# Nanobody changes against a Chloroflexota ABM domain-containing protein

Sequence of the target, an ABM domain-containing protein from Chloroflexota: MIARIWRGILRVNVSEDYLRHLGESVIPAYRAAEGNQSIHILLDAQGEFVTILLLSFWESRAALEAFRDPHKLASEAATVYEVAAAEKAAGA

Starting nanobody, with residues numbered sequentially along the chain: DVQLQESGGGLVQAGGSLRLSCAASGSILRFNELGWWRQAPGKEREFVARILLPPYIKLADSVKGRFTISIDSAENTLALQMNRLKPEDTAVYYCFADNRNQYWGQGTQVTVSS

Modelled complex:
């Protein structure tokens, strides 16, 4: 299982528009993608800024690489991780 | 420290087109907001277009259908394509970038003659 974390920082006055865009266009694209297991929007508002995390889980790296990601233009803001939970501990 | 430099302004007849470019001294993709604002004589600076990164585009109502904002990552530039220009579009156009610090270009004059 693969996790991908995208992180962005926006000013509060533009974050509402962006969050609406995420819900109407981006989230449906993730949920429709083959091999996507889940997608989460996490928020941390501090003063004038909102940090937005887009956390997604995928069956495999191949599934993630096949995904036509609407965020590909800013892919350097995303990091991909192996999930080290029970799946790594299952082989004894 | 980021420096922004606009180019492509000038004089154009009504109905014509211009393409503005904004070059950045650092990677333009490090910003979460990029945009264009304009200021006509005697008026406050007003919003024209923005692109949030990852990409989400918003245009002012007065320019929808006529202006297009885009990023050329290979050239490291933000662009504004302005079509069907009107005299009301006459202004100094400013490039804008934001990543917790706000950066503004020096501005480029666009003059649309009737």
């Amino acid at each position: 299982m693969i996790a991908r974390i995208w992180r962005g920082i926006l000013r509060v006055n533009v974050s509402e528009d962006y969050l609406r865009h995420l819900g109407e266009s981006v989230i449906p694209a993730y949920r429709a993608a083959e091999g996507n297991q889940s997608i989460h929007i996490l928020l941390d508002a501090q003063g004038e800024f909102v940090t937005i995390l887009l956390l997604s889980f995928w069956e495999s790296r191949a599934a993630l690489e096949a995904f036509r990601d609407p965020h590909k233009l800013a892919s350097e803001a995303a990091t991909v991780y192996e999930v080290a939970a029970a799946e790594k501990a299952a082989g004894a | 420290d980021v420096q922004l430099q606009e180019s492509g302004g000038g004089l154009v007849q009504a109905g014509g087109s211009l393409r503005l470019s904004c070059a950045a001294s650092g990677s333009i993709l490090r910003f979460n907001e990029l945009g264009w604002w304009r200021q006509a004589p005697g008026k406050e600076r007003e919003f024209v277009a923005r692109i949030l990164l990852p990409p989400y585009i918003k245009l002012a109502d007065s320019v929808k259908g006529r202006f297009t904002i885009s990023i050329d990552s290979a050239e490291n530039t933000l662009a504004l394509q302005m079509n069907r220009l009107k005299p009301e579009d006459t202004a100094v156009y400013y490039c804008f970038a934001d990543n917790r610090n706000q950066y503004w270009g020096q501005g480029t004059q666009v003059t649309v003659s009737s």

The structures, and whether each change raised or lowered binding, were computed predictions that no measurement confirmed.

## Around the CDR loops

The R30H mutant changed a CDR1 arginine that had no lasting contact with the target. It scored level with the parent sequence, the best design up to that point, and was not kept. Histidine found no partner either, although the binder's L52 picked up a contact with target V14.

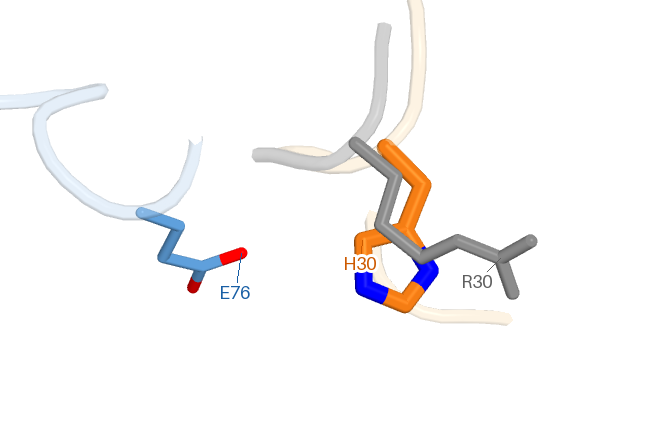
R30H near target E76, with the old side chain in gray, the new one in orange and the target in blue. The close-ups each come from a single predicted structure, whose polar contacts are dashed; the discussion ignores those that don't recur across predictions.

In CDR3, Q102Y replaced a glutamine that lay against target R11. Predicted binding was essentially unchanged, so glutamine stayed. Tyrosine kept the contact and added a hydrogen bond to R11, which may have been worth little on an arginine already paired with the binder's D98.

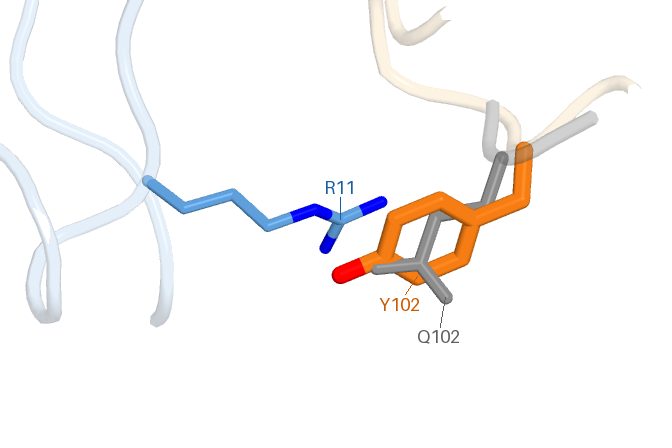
Q102Y beside target R11.

Y56E exchanged a CDR2 tyrosine that rested on D17, Y18 and H21 of a target helix. This mutant was a poorer predicted binder and was dropped. It could not be placed reliably on the target, so its contacts were unknown. Losing the ring and bringing a negative charge near target D17 were both plausible costs.

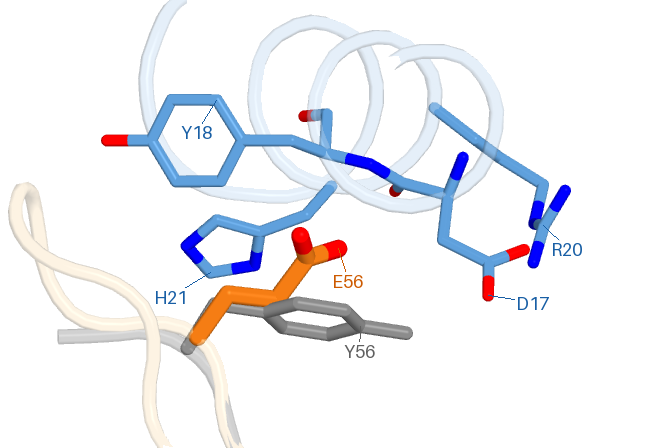
Y56E laid onto the earlier design's pose, with target D17, Y18, R20 and H21.

R30V put a small branched side chain in place of the unengaged CDR1 arginine. The mutant scored about the same as the parent sequence, which stood. Valine also stayed clear of the target, and the similar results for three unlike side chains suggested that position 30 lay outside the working interface.

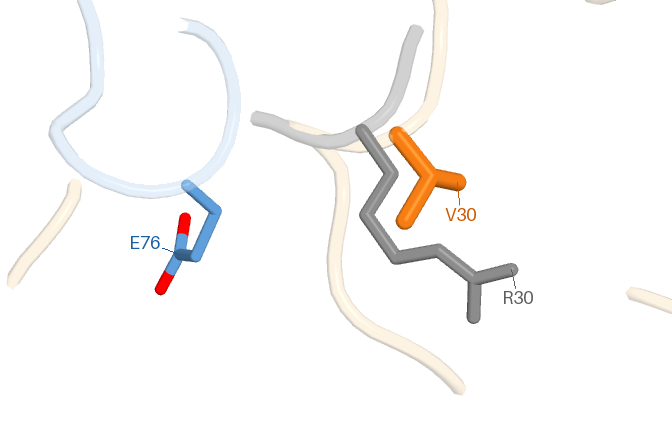
R30V near target E76.

## The CDR2 tip and CDR1

P54W changed a proline at the tip of CDR2 that touched target W6, H71 and A74. The mutant scored above the parent sequence and took its place. Tryptophan lay against target L73 instead, while the binder's R100 lost its contact with target I9. These contacts did not clearly explain the gain, which might have come from freeing the backbone of proline's constraint.

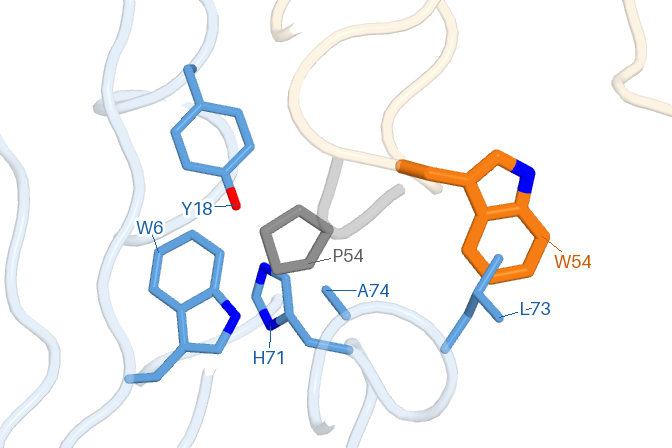
P54W among target W6, Y18, H71, L73 and A74.

In CDR1, N32F replaced an asparagine that touched target I9 and hydrogen-bonded to its backbone. The result was a better predicted binder, and F32 was carried forward along with W54. The hydrogen bond was gone, but the ring spread over target I9, L10, R11 and F49. Covering this largely nonpolar strand surface probably outweighed the lost polar contact.

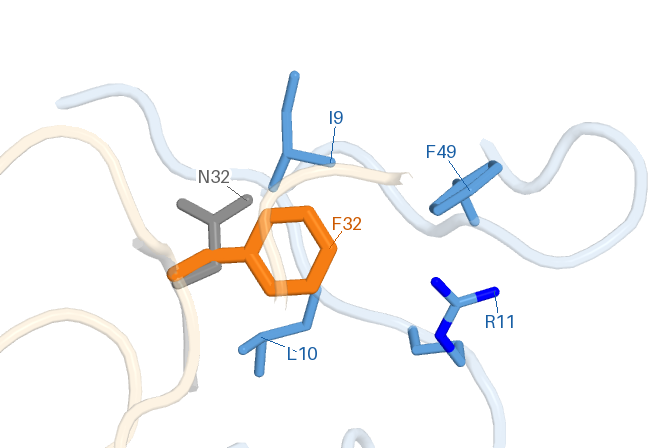
N32F against target I9, L10, R11 and F49.

## CDR2 positions 54 to 56

P55F changed the remaining proline of the CDR2 tip, which by then sat against target H71. It scored below the parent sequence and was set aside. The nanobody was modelled in a different pose, with the phenylalanine on target L19, L43 and V50. The shift suggested that a bulky nonpolar ring did not suit the original site.

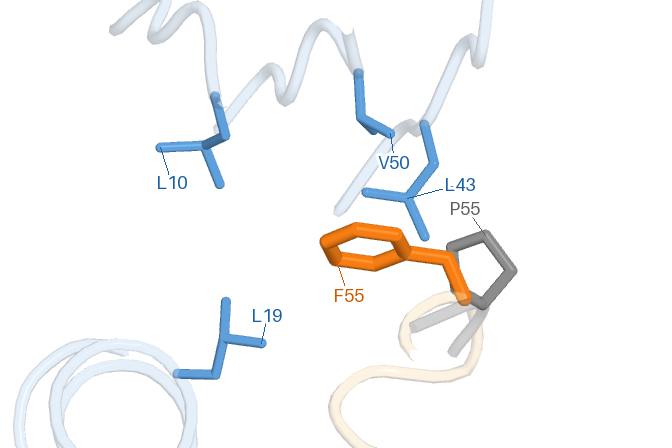
P55F with target L10, L19, L43 and V50, with the old binder laid onto the new pose.

W54G removed the tryptophan side chain that touched target L73. The mutant was neither a better nor a poorer predicted binder, and W54 remained. Glycine made no regular contact with the target. Since the whole ring could go without evident cost, the earlier gain at this position more likely came from losing proline than from tryptophan's packing.

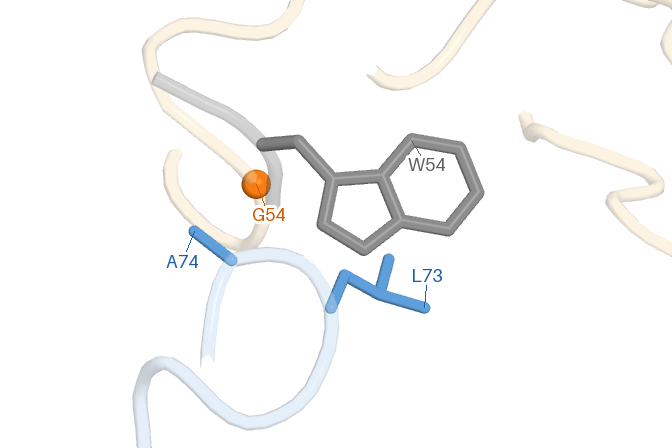
W54G near target L73 and A74.

With P55G, the proline against target H71 gave way to the most flexible residue. This mutant scored on a par with the parent sequence and was not adopted. Glycine did not engage the target, but the loop's contacts were redistributed. The binder's W54 reached target G8 and L10 and hydrogen-bonded to Y18, while binder L52 left target V14 and binder L53 left target W6 and L10. The gains and losses may have cancelled.

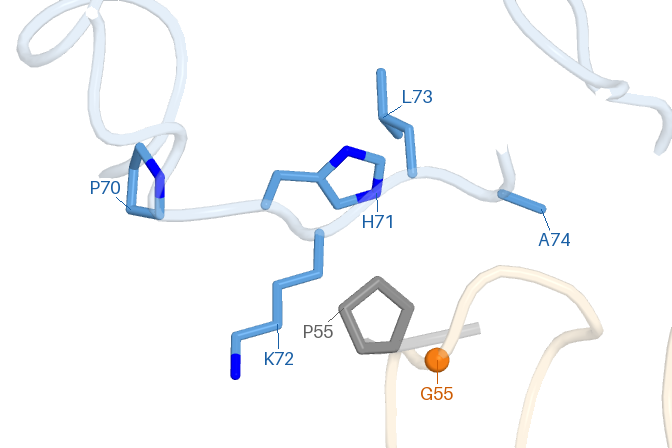
P55G beside target P70, H71, K72, L73 and A74.

Y56V shortened the CDR2 tyrosine, which in this parent lay on target Y18 and H21. The mutant scored below the parent sequence, so tyrosine was retained. Valine still reached both residues, but the neighbouring binder P55 lost touch with target H71. With both glutamate and valine faring worse, the position seemed to need a broad ring to cover the helix and perhaps to support the loop.

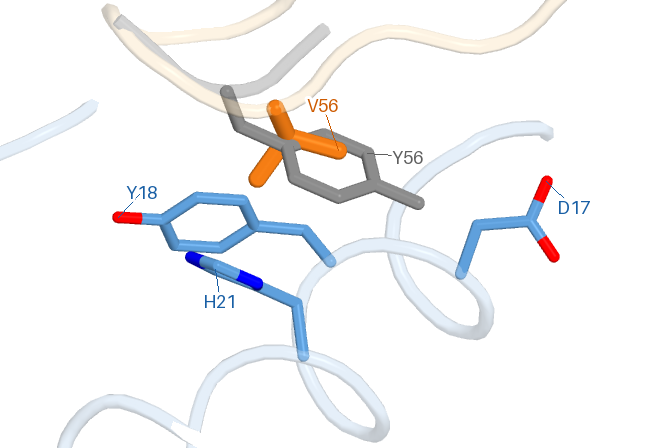
Y56V against target D17, Y18 and H21.

P55D put a short acidic side chain where proline touched target H71. It scored far above the parent sequence and became the new parent. Aspartate nestled among target Y18, H21 and H71 and formed hydrogen bonds with each. Tyrosine and histidine side chains can donate hydrogen bonds to a carboxylate, which proline, glycine and phenylalanine lack. That match probably explained the gain better than the removal of proline did, since glycine had made no difference.

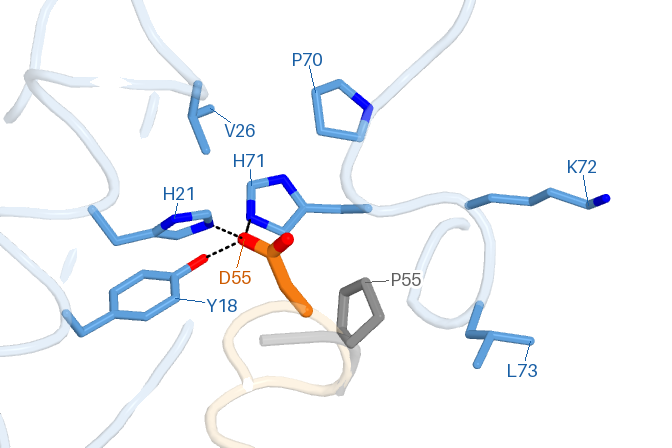
P55D with target Y18, H21, V26, P70, H71, K72 and L73.

## The flanks of the CDR2 tip

K58Y replaced the CDR2 lysine that formed a salt bridge with target D17. A poorer predicted binder resulted, and lysine stayed. Tyrosine made no sustained contact with the target, so the charge pair was lost with nothing in return. The reach and positive charge of lysine were probably what suited this acidic spot on the helix.

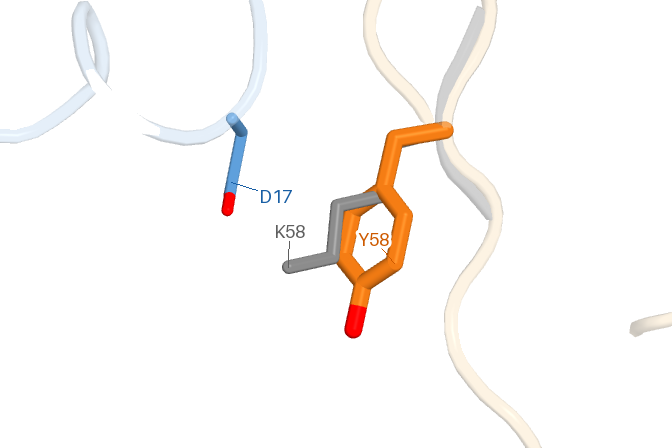
K58Y near target D17.

L53G stripped the side chain from a CDR2 leucine that sat among target W6, G8, L10 and Y18. The mutant scored far below the parent sequence and was discarded. Glycine only grazed target Y18, H71 and A74, and the effects spread. Binder F32 left target F49, binder L52 left target L10, and binder D55 lost its hydrogen bond to target Y18. New contacts from binder F32, E33 and W54, to target G8, V14 and A77 respectively, did not compensate. Leucine apparently filled a nonpolar hollow between strand and helix and held its neighbours in position.

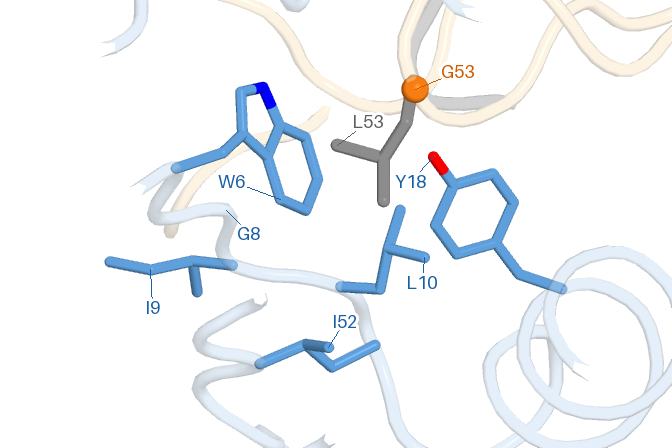
L53G with target W6, G8, I9, L10, Y18 and I52.

## CDR1 and position 55

E33L changed a CDR1 glutamate that only brushed target V14. This mutant was a poorer predicted binder than the parent sequence, which was kept. Leucine did not settle against the valine or any other target residue, though the binder's F32 gained a contact with target R11. The contacts left the decline unexplained.

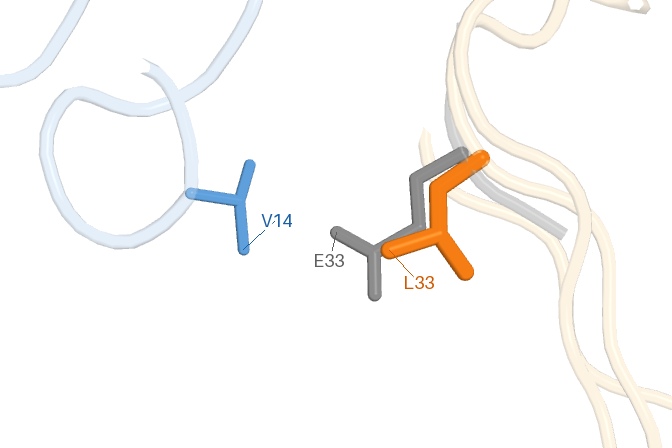
E33L near target V14.

L29F enlarged a CDR1 leucine that made only glancing contact with target L73. The mutant and the parent sequence scored about equally, and leucine remained. Phenylalanine formed no persistent contact, so the position was probably too peripheral for the extra bulk to matter.

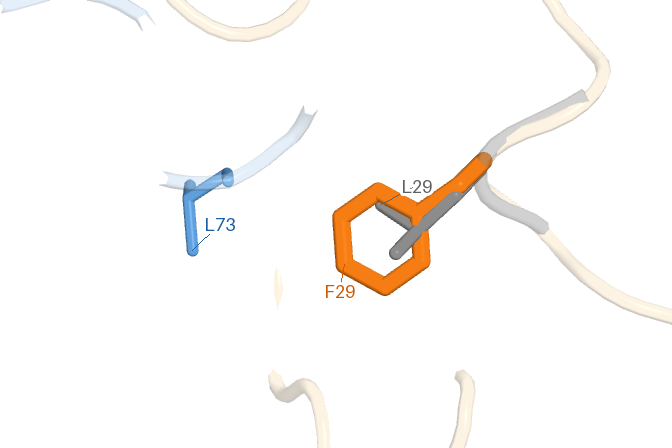
L29F near target L73.

D55L swapped the CDR2 aspartate hydrogen-bonded to target Y18, H21 and H71 for a nonpolar residue of similar shape. It was a much poorer predicted binder, and D55 was retained. No dependable binding arrangement emerged, so leucine's contacts could not be read. The result fitted the view that this site rewarded the carboxylate's hydrogen bonds more than the filling of space.

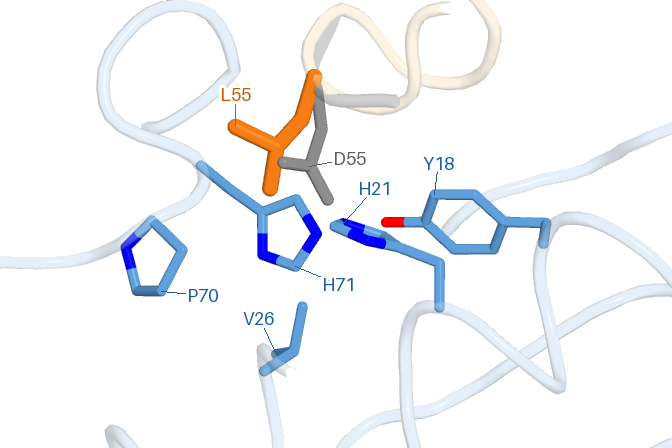
D55L laid onto the earlier design's pose, with target Y18, H21, V26, P70 and H71.

F32L replaced the CDR1 ring that covered target I9, L10 and F49. The mutant scored below the parent sequence and was not taken forward. Leucine reached only I9, the residue that the original asparagine had touched. Nonpolar character alone therefore seemed insufficient, and the broad, flat ring was probably needed to span the patch.

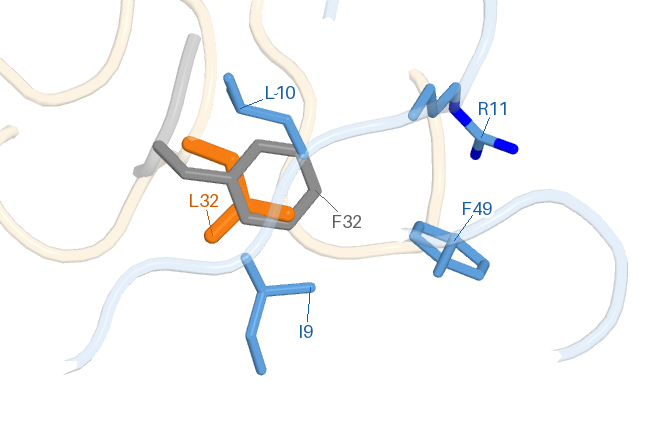
F32L against target I9, L10, R11 and F49.

## The interface as a whole

The best design carried N32F, P54W and P55D. It was a far better predicted binder than the starting nanobody, and its interface was modelled with confidence.

Its sequence: DVQLQESGGGLVQAGGSLRLSCAASGSILRFFELGWWRQAPGKEREFVARILLWDYIKLADSVKGRFTISIDSAENTLALQMNRLKPEDTAVYYCFADNRNQYWGQGTQVTVSS

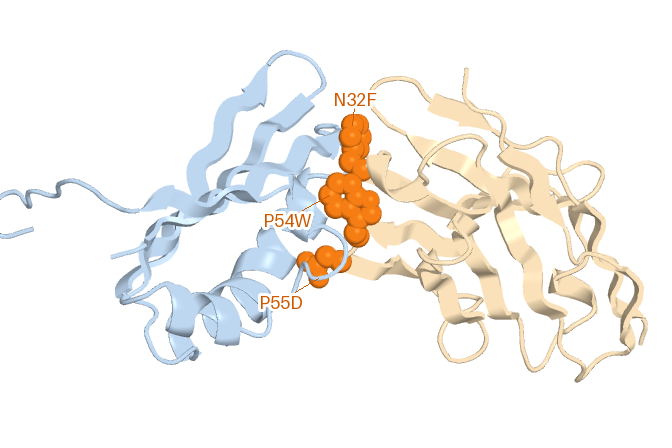
The whole final complex, with the target in pale blue, the binder in pale orange and the side chains that differ from the start as orange spheres.

The predictions favored an interface built mainly on CDR2, with a nonpolar anchor close to a polar one. Binder L53 supplied the first, against target W6, G8, L10 and Y18. Binder D55 supplied the second, a short carboxylate hydrogen-bonded to target Y18, H21 and H71. Along the target helix, the predictions preferred an aromatic ring at binder position 56 and a positive charge at 58, opposite target D17. In CDR1 they preferred phenylalanine at 32, spanning target I9, L10 and F49.

Binder R50 and L52 near target V14, and D98 and R100 at target R11, also lay in the modelled interface, but were never varied. Binder positions 29, 30 and 102 tolerated the changes tried, and position 54 did about as well with glycine as with tryptophan, which had outscored proline.

The predictions argued most strongly against removing the binder's L53 side chain or placing a bulky nonpolar residue at 55. They also disfavored giving up the ring at 32 or 56, breaking the K58 salt bridge and, for no clear reason, putting leucine at 33.